Antibody Fv design against a helix-turn-helix transcriptional regulator

Target, a helix-turn-helix transcriptional regulator from Actinomycetota (possibly a single domain of it): MNTRVVYEVRRGGDMGAAVAAARRDRGLTQAELAEQLGIDRGYLAAIETGRTNRLIEHLLRALRRLGADVTVTWPAAPSAGASRVDR

Starting Fv: VH: QVQLQESGPGLVKPSETLSLTCAVSGYPMNDDYLYGWIRQPPGKGLEWIGSIDIKGFTWYNPSLKSRVTISVDTSKNQFSLKLSSVTAADTAVYYCAGLDLDEDGFDNWGQGTLVTVSS VL: QSVLTQPPSVSAAPGQKVTISCSGSSSNIGIFDVSWYQQLPGTAPKLLIYDNNQRPSGIPDRFSGSKSGTSATLGITGLQTGDEADYYCGTHDLGDNAVFGGGTKLEIK

This is the structural model for those sequences.
């Protein structure tokens, strides 16, 4: 499993979409990830749906003006049926 | 060319709910914008009420938050304002406007609609 | 009681220049970019300057903007009688609010 997912970020909401995709590739529910992070599940759901704020949008705009591409990368999904602890 | 147009009753009784709709034309609503409501009491300055994105996430002026609901319907290319429990202090011209996230500025405004709160 | 402070009025003769100040704080202008709006009598506001110093298409270069620290300035040169309007600065804050100055009335005398 040397394949990496590459997720392009254009808007602040794309950061949360990347969290959702990476979470699914790890076989985690929102409740399980929220517990691991110590946050409210509803807050995680809002992030994953695309909630943003002015600061993240400002930073992304600054990077775009510098000609930067913003991506999130993670290892591709583990084998089907594997638990999150058996690797 | 992008156009925004407010619509709704111009007269609202005290304690009732002010309800306005903004129709967006010329392009589909998209995630490069926030869609906002700004008001201006006669002879006074601009006050931001709140904004909404096409996903339905809202940002509200803290001073109004308990009385404000902003909604979006992307299939109709519209967004709306409800302001509950109005008083004479809510008499103002109400503008809808688009905030361009790349410019960080309100670059398109409706013509405004006067809403008077009176018995 | 505006979050951003502007002088209530400024005046100048045709052909002269004027500046309009906008004073904020480290939690708004100190972080976020400033926009300026022109409101001609009886009309909606119009974006005049965005991103501290950028002009939208159709805005002549006699309108200029700058930002330093927690303050911003709108400059208008070659004043014309049609410039008589209210001018507002705007920005955002760390609470994700849009905030405006109280407005400055420009009189051409």
């Amino acid at each position: 499993m040397n394949t990496r997912v590459v997720y392009e970020v254009r808007r602040g909401g794309d950061m949360g979409a990347a969290v959702a995709a990476a979470r699914r590739d790890r076989g985690l529910t929102q409740a399980e990830l929220a517990e691991q992070l110590g946050i409210d599940r509803g807050y995680l759901a809002a992030i994953e749906t695309g909630r943003t704020n002015r600061l993240i949008e400002h930073l992304l705009r600054a990077l775009r003006r510098l000609g930067a591409d913003v991506t999130v990368t993670w290892p591709a999904a583990p084998s089907a049926g594997a638990s999150r602890v058996d690797r | 060319q992008v156009q925004l147009q407010e619509s709704g009753p111009g007269l609202v009784k005290p304690s009732e709910t002010l309800s306005l709709t903004c129709a967006v034309s010329g392009y589909p609503m998209n995630d490069d914008y926030l869609y906002g409501w700004i008001r201006q009491p006669p002879g006074k300055g601009l006050e931001w009420i709140g904004s909404i994105d096409i996903k339905g996430f809202t940002w509200y002026n803290p001073s109004l938050k308990s009385r404000v609901t902003i909604s979006v319907d992307t299939s109709k290319n519209q967004f709306s304002l409800k302001l509950s429990s109005v008083t004479a202090a809510d008499t103002a011209v109400y503008y809808c406007a688009g905030l361009d996230l790349d410019e960080d500025g309100f670059d398109n405004w409706g013509q405004g609609t006067l809403v008077t709160v009176s018995s | 009681q505006s979050v951003l402070t502007q002088p209530p009025s400024v005046s100048a003769a045709p052909g002269q220049k004027v500046t309009i100040s906008c004073s904020g704080s480290s939690s708004n202008i100190g972080i976020f970019d400033v926009s300026w709006y022109q409101q001609l009598p009886g009309t909606a506001p119009k974006l005049l300057i965005y991103d501290n110093n950028q002009r939208p298409s159709g805005i002549p270069d006699r309108f200029s903007g700058s930002k330093s620290g927690t303050s911003a300035t709108l400059g208008i040169t070659g004043l014309q009688t049609g410039d008589e309007a209210d001018y507002y600065c705007g920005t955002h804050d760390l609470g994700d609010n849009a905030v405006f100055g109280g407005g400055t009335k420009l009189e051409i005398k």

The site is rich in arginine. Helices supply Ala46, Thr49, Arg54, Leu55, Glu57, His58, Arg61, Arg64 and Arg65, and loops supply Arg10, Arg11 and the stretch from Gly50 to Asn53. Binder residues carry H: for the heavy chain or L: for the light chain, and target residues have no prefix. Numbering runs sequentially along each chain and follows no antibody scheme.

None of these antibodies has been made or assayed, so all structures and binding outcomes are computed predictions. Each candidate is built from and compared with the parent sequence, meaning the best design up to that point.

Candidate 1. Glutamate in place of L:Phe32, in CDR-L1, is predicted to impair binding severely. The parent's phenyl ring lies against Arg54, Leu55 and His58, whereas the variant cannot be placed reliably on the target. An acid might seem a natural partner for Arg54, but this spot probably needs a broad nonpolar face that can also cover the leucine and histidine.

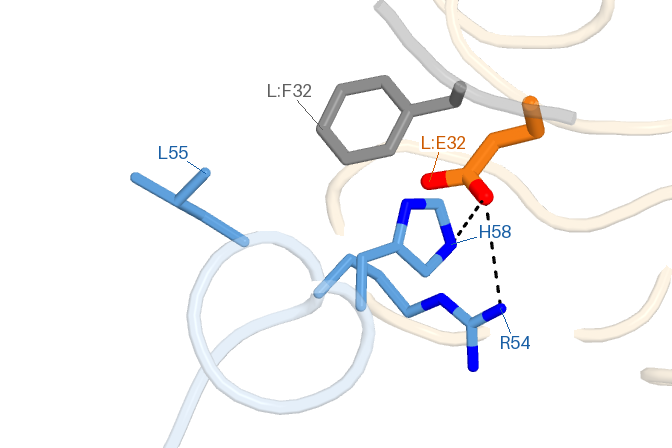
Glutamate in place of L:Phe32 beside Arg54, Leu55 and His58, with the old side chain gray, the new one orange and the target's residues blue. Here and below, any dashes link polar atoms that lie close in one sampled model; the text counts only contacts that most of the models share.

Candidate 2. With asparagine in place of H:Phe57, in CDR-H2, the design ranks lower. Phenylalanine spreads across Ala46, Thr49, Gly50 and Arg51, and the smaller, polar asparagine reaches only Arg51. New backbone hydrogen bonds, from H:Thr58 to Arg51 and from H:Asp102 to Arg61, apparently do not make up for the lost coverage.

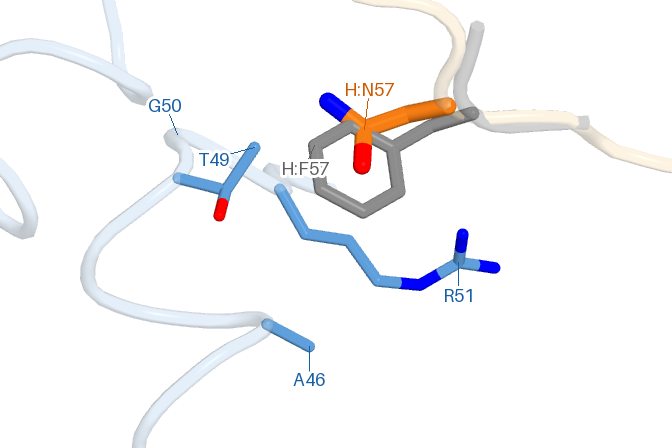
Asparagine in place of H:Phe57, shown with Ala46, Thr49, Gly50 and Arg51.

Candidate 3. Tryptophan in place of H:Phe57, proline in place of H:Asp104 and threonine in place of L:Asp51 together give a large predicted loss. Tryptophan keeps Ala46 and Arg51 but leaves Thr49 and Gly50. H:Asp104, in CDR-H3, forms salt bridges with Arg54 and Arg61, which proline only grazes. L:Asp51, in CDR-L2, pairs with Arg61 and Arg65, while threonine just brushes Arg61.

H:Glu103 picks up a salt bridge with Arg65 and H:Asp102 a backbone hydrogen bond to Arg61. Removing acids from an arginine cluster is a plausible cause of the loss, though the edits cannot be judged separately.

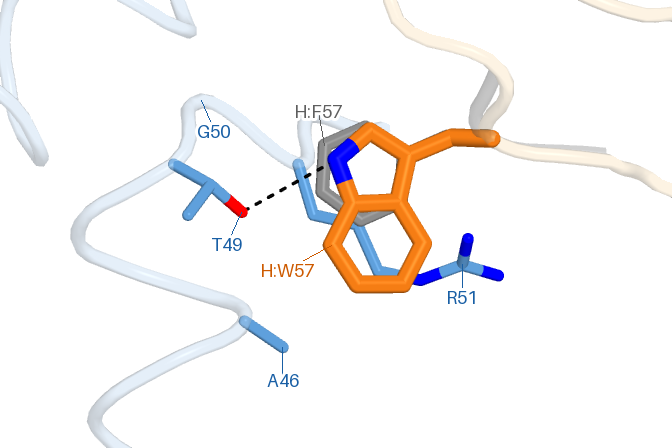
Tryptophan in place of H:Phe57, shown with Ala46, Thr49, Gly50 and Arg51.

Candidate 4. This candidate has tyrosine in place of H:Leu99, phenylalanine in place of H:Leu101 and arginine in place of L:Ile31, and it is predicted to bind far worse. In the parent, H:Leu99 lightly meets Arg54, H:Leu101 rests against Arg11, and the backbone of L:Ile31 hydrogen-bonds to His58. No dependable complex emerges for the variant. Crowding in CDR-H3 or repulsion of the added positive charge could be responsible, but no edit is isolated.

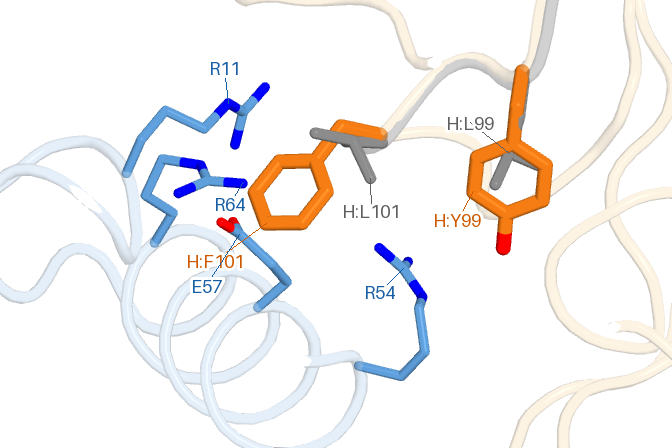
Phenylalanine in place of H:Leu101 and tyrosine in place of H:Leu99, overlaid on the parent's pose near Arg11, Arg54, Glu57 and Arg64.

Candidate 5. Lysine in place of H:Phe57 ranks far lower. The ring's contact with Ala46 and Thr49 through Arg51 gives way to an uncertain binding mode. Like asparagine, lysine lacks a flat nonpolar surface, and it also brings positive charge near Arg51, which may explain why it fares worse still.

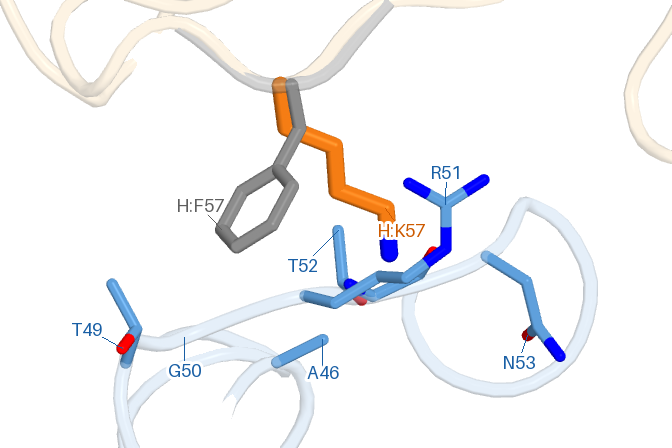
Lysine in place of H:Phe57, overlaid on the parent's pose beside Ala46 and Thr49 through Asn53.

Candidate 6. With serine in place of H:Asp102, glutamate in place of H:Asp104 and glutamate in place of L:Asp33, predicted affinity is much lower. In the parent, H:Asp102 forms salt bridges with Arg11 and Arg64, H:Asp104 with Arg54 and Arg61, and L:Asp33 with Arg61. The variant has no trustworthy placement from which to read new contacts. Serine removes a charge while the other edits lengthen an acid, and this result cannot tell their effects apart.

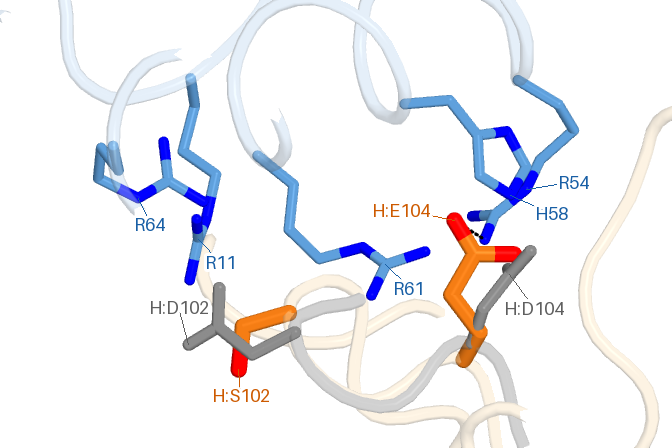
Glutamate in place of H:Asp104 and serine in place of H:Asp102, shown with Arg11, Arg54, His58, Arg61 and Arg64.

Candidate 7. Glutamate in place of H:Trp59, combined with serine in place of L:Ala98, is predicted to improve binding. The CDR-H2 tryptophan leans on Thr52, whereas glutamate lies along Arg54 and forms a salt bridge with it. H:Lys55 also gains a hydrogen bond to the Thr49 backbone. Neither alanine nor serine at L:98, in CDR-L3, holds a consistent target contact here. The new charge pair is an appealing explanation, although the edits are only tested together. Both carry forward into the new parent sequence.

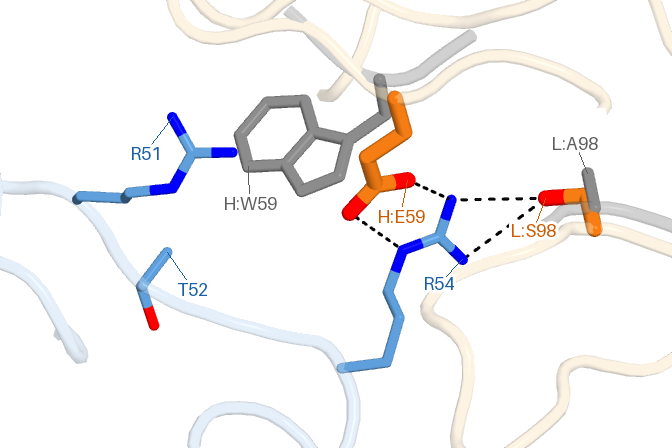
Glutamate in place of H:Trp59 and serine in place of L:Ala98, shown with Arg51, Thr52 and Arg54.

Candidate 8. A large predicted loss follows from arginine in place of L:Asp96. This CDR-L3 aspartate sits against Asn53 and Arg54 and hydrogen-bonds to the Arg54 backbone. With arginine, the position of the Fv becomes uncertain. The edit likely removes an acceptor for that backbone bond while pushing a bulky positive group toward a positive surface.

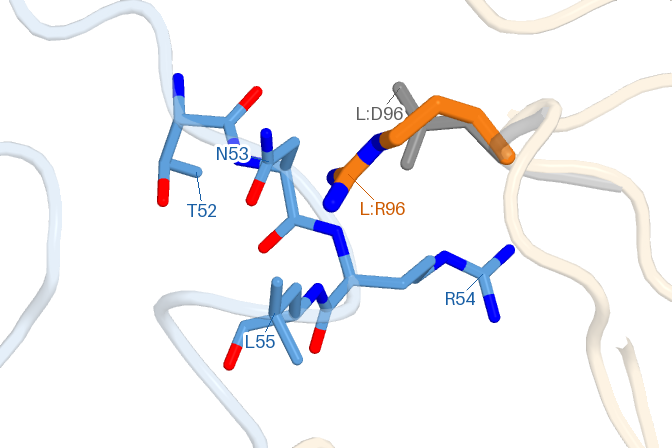
Arginine in place of L:Asp96, overlaid on the parent's pose near Thr52, Asn53, Arg54 and Leu55.

Candidate 9. Glutamine in place of both H:Asp102 and L:Asp33 is predicted to bind much worse. The parent's aspartates pair with Arg11 and Arg64, and with Arg61, respectively, and the variant yields no reliable complex. Glutamine can hydrogen-bond but has no charge with which to form a salt bridge. Candidate 6 alters these same positions, which suggests that at least one of the two aspartates is important.

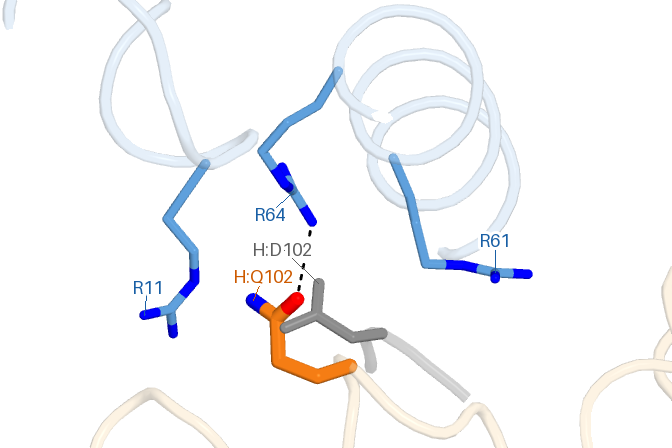
Glutamine in place of H:Asp102, shown with Arg11, Arg61 and Arg64.

Candidate 10. Serine in place of H:Thr58 leaves predicted affinity about the same. The threonine has no persistent target contact, and serine only skims Arg51. Next door, H:Glu59 gains a salt bridge with Arg51 and stops lying along Arg54, possibly an even trade. The parent sequence keeps threonine.

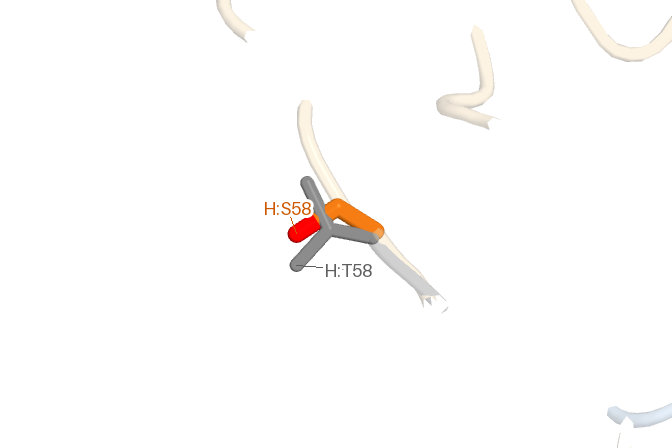
Serine in place of H:Thr58, with no target residue near enough to be drawn.

Candidate 11. Glutamate in place of H:Asp104, now as a single edit, ranks higher. In the current parent, aspartate lies against Arg61 and forms a salt bridge with it. Glutamate keeps both interactions and also reaches His58, touching it and forming a hydrogen bond, while H:Asp102 gains a backbone hydrogen bond to Arg61. The extra methylene seems to let the acid serve both residues. This also suggests that the loss in candidate 6 stems from its other edits. H:Glu104 joins the parent sequence.

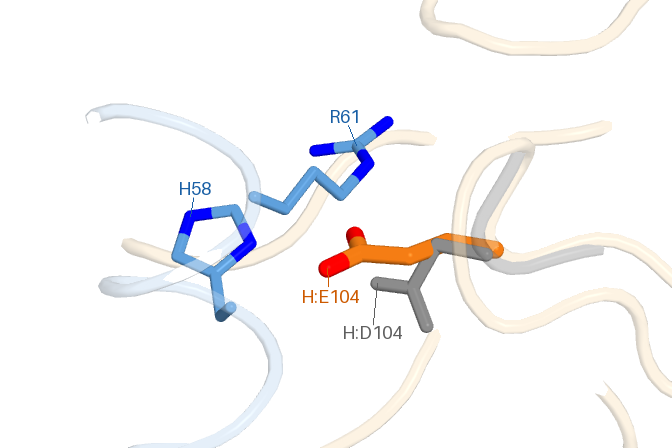
Glutamate in place of H:Asp104, shown with His58 and Arg61.

Candidate 12. Tyrosine in place of H:Leu99, isoleucine in place of H:Glu103 and threonine in place of L:His92 bring a predicted gain. Tyrosine settles against Arg54, which leucine hardly reaches, and aromatic rings generally suit the flat guanidinium group of arginine. At H:103, both glutamate and isoleucine stay at the fringe of Arg61. In CDR-L3, threonine preserves the histidine's hydrogen bond and close contact with Arg54.

Tyrosine makes the clearest change in contacts, but the gain belongs to the set, and the same tyrosine with different partners is part of the loss in candidate 4. All three edits enter the parent sequence.

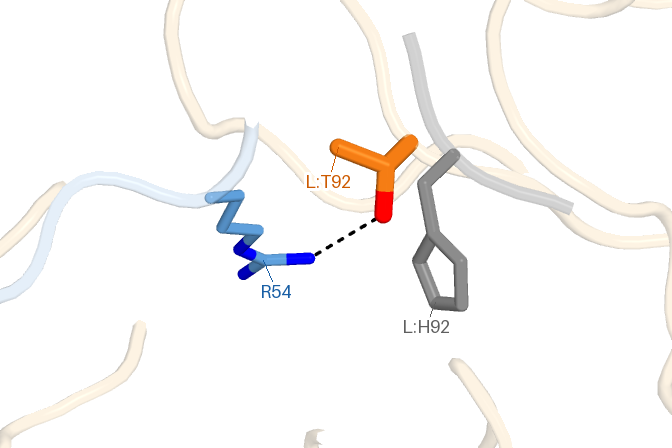
Threonine in place of L:His92, shown with Arg54.

Candidate 13. With asparagine in place of H:Phe57 and alanine in place of L:Ser98, the design ranks far lower. Asparagine again retains only Arg51, giving up Ala46 and Thr49. In this parent L:Ser98 hydrogen-bonds to Arg54, which the alanine side chain cannot do. The drop exceeds that of candidate 2, hinting that the serine now contributes, although the two parents differ.

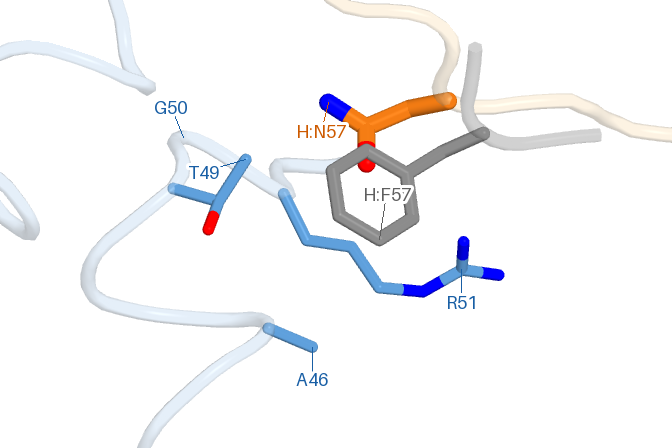
Asparagine in place of H:Phe57, shown with Ala46, Thr49, Gly50 and Arg51.

Candidate 14. Glutamate in place of H:Leu34, in CDR-H1, makes little difference to predicted binding. Leucine touches Thr52 and Arg54, while glutamate drops Thr52 and adds a salt bridge to its contact with Arg54. The charge pair may only just repay the lost contact and the cost of pulling an acid out of water. Leucine stays.

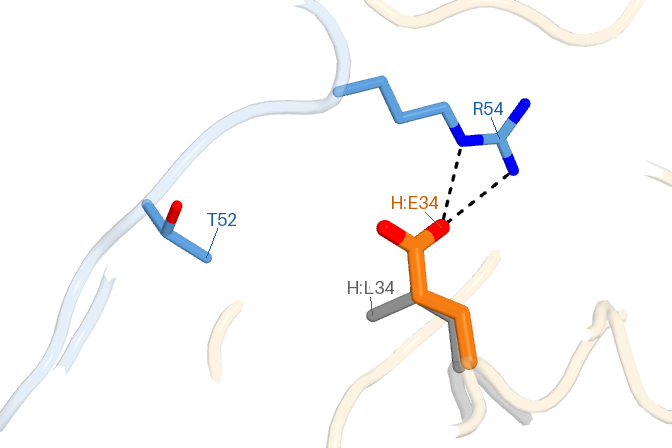
Glutamate in place of H:Leu34, shown with Thr52 and Arg54.

Candidate 15. Predicted affinity is lower with asparagine in place of H:Asp53. This CDR-H2 aspartate nestles against Thr52 and hydrogen-bonds to both its side chain and its backbone. Asparagine, despite its similar size, keeps no lasting contact. The site probably needs a carboxylate, whose oxygens both accept hydrogen bonds, whereas the amide replaces one of them with a donor.

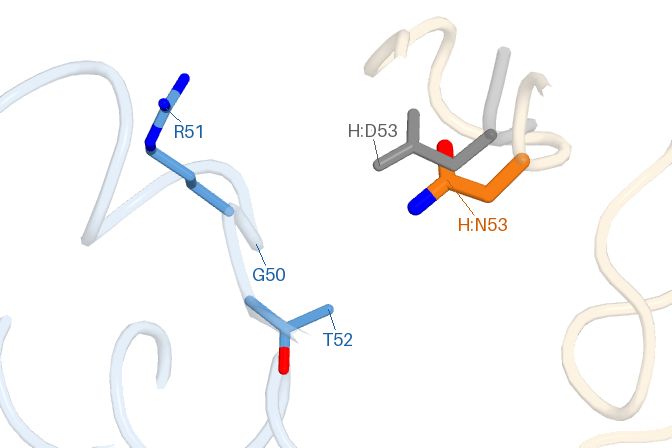
Asparagine in place of H:Asp53, shown with Gly50, Arg51 and Thr52.

Candidate 16. Serine in place of H:Asp31, glutamate in place of H:Leu34 and aspartate in place of H:Glu104 are together predicted to impair binding. H:Asp31 has a salt bridge with Arg10 and a backbone hydrogen bond to Arg11, and serine only brushes these residues. H:Glu34 pairs with Arg54 but lacks the leucine's snug contacts. H:Asp104 keeps the His58 hydrogen bond and Arg61 salt bridge but no longer rests against His58.

Nearby, H:Asp32 closes on Arg11 as H:Leu101 leaves it, and H:Asp102 loses its backbone bond to Arg61. Since H:Glu34 alone is neutral, the other edits are the likelier causes, consistent with candidate 11.

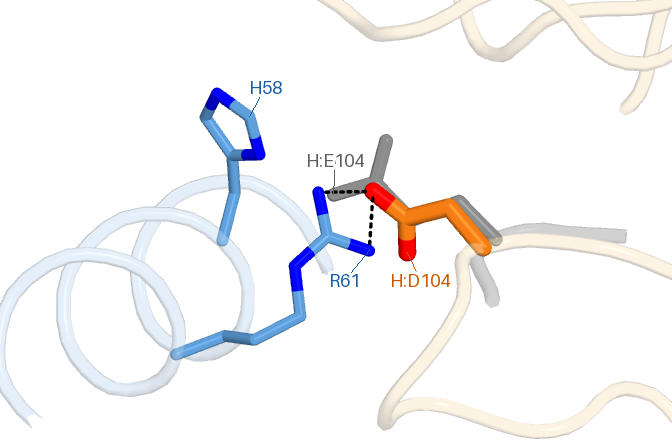
Aspartate in place of H:Glu104, shown with His58 and Arg61.

Candidate 17. Glutamine in place of H:Thr58 ranks about level with the parent sequence. The threonine's backbone hydrogen-bonds to Arg51 in this parent, and glutamine shows no regular target contact. Taken with candidate 10, this suggests that the side chain here matters little. The edit is not kept.

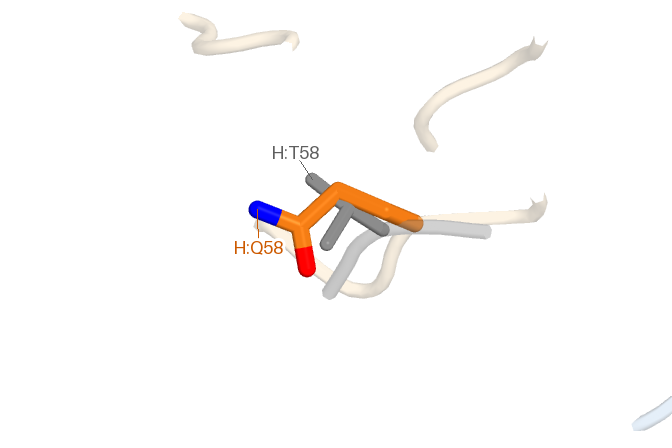
Glutamine in place of H:Thr58, with no target residue within drawing range.

The best design overall is candidate 12, which is predicted to bind far better than the starting Fv and has a confidently modelled interface. It carries H:Glu59, H:Tyr99, H:Ile103, H:Glu104, L:Thr92 and L:Ser98.

Final Fv: VH: QVQLQESGPGLVKPSETLSLTCAVSGYPMNDDYLYGWIRQPPGKGLEWIGSIDIKGFTEYNPSLKSRVTISVDTSKNQFSLKLSSVTAADTAVYYCAGYDLDIEGFDNWGQGTLVTVSS VL: QSVLTQPPSVSAAPGQKVTISCSGSSSNIGIFDVSWYQQLPGTAPKLLIYDNNQRPSGIPDRFSGSKSGTSATLGITGLQTGDEADYYCGTTDLGDNSVFGGGTKLEIK

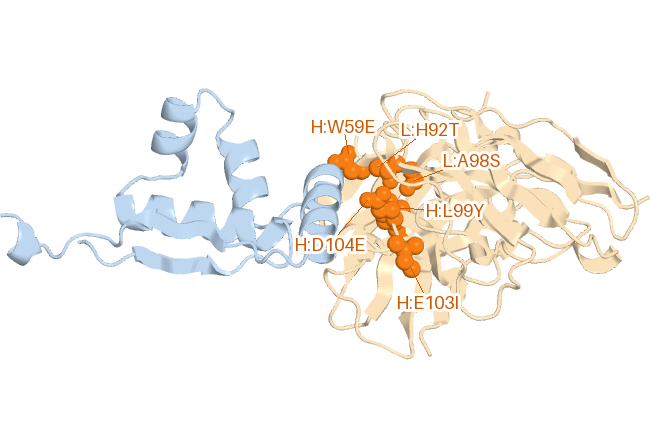
The whole final complex, with the target pale blue, the binder pale orange and side chains that differ from the start as orange spheres.

Against this target, the predictions favor well-placed acids facing the arginines. H:Asp31 and H:Asp32 meet the Arg10 and Arg11 loop, H:Asp102 links Arg11 and Arg64, L:Asp33 and L:Asp51 converge on Arg61, and H:Glu59 pairs with Arg51 in the final model. The evidence for these comes from contacts and combined edits. Single edits support the longer glutamate at H:104, spanning His58 and Arg61, and aspartate at H:53 and L:96, where the target's backbone offers hydrogen bonds.

The predictions also favor phenylalanine at H:57, over Ala46, Thr49 and Arg51, and at L:32, over Arg54, Leu55 and His58. Arg54 is further enclosed by the ring of H:Tyr99 and the small hydroxyl residues L:Thr92 and L:Ser98, whose separate contributions are unresolved. H:58 tolerates serine or glutamine, and H:34 tolerates glutamate. The changes to avoid are adding positive charge at the interface, neutralizing acids that already have partners, and trading either phenylalanine for a polar or charged side chain, even an acid next to an arginine.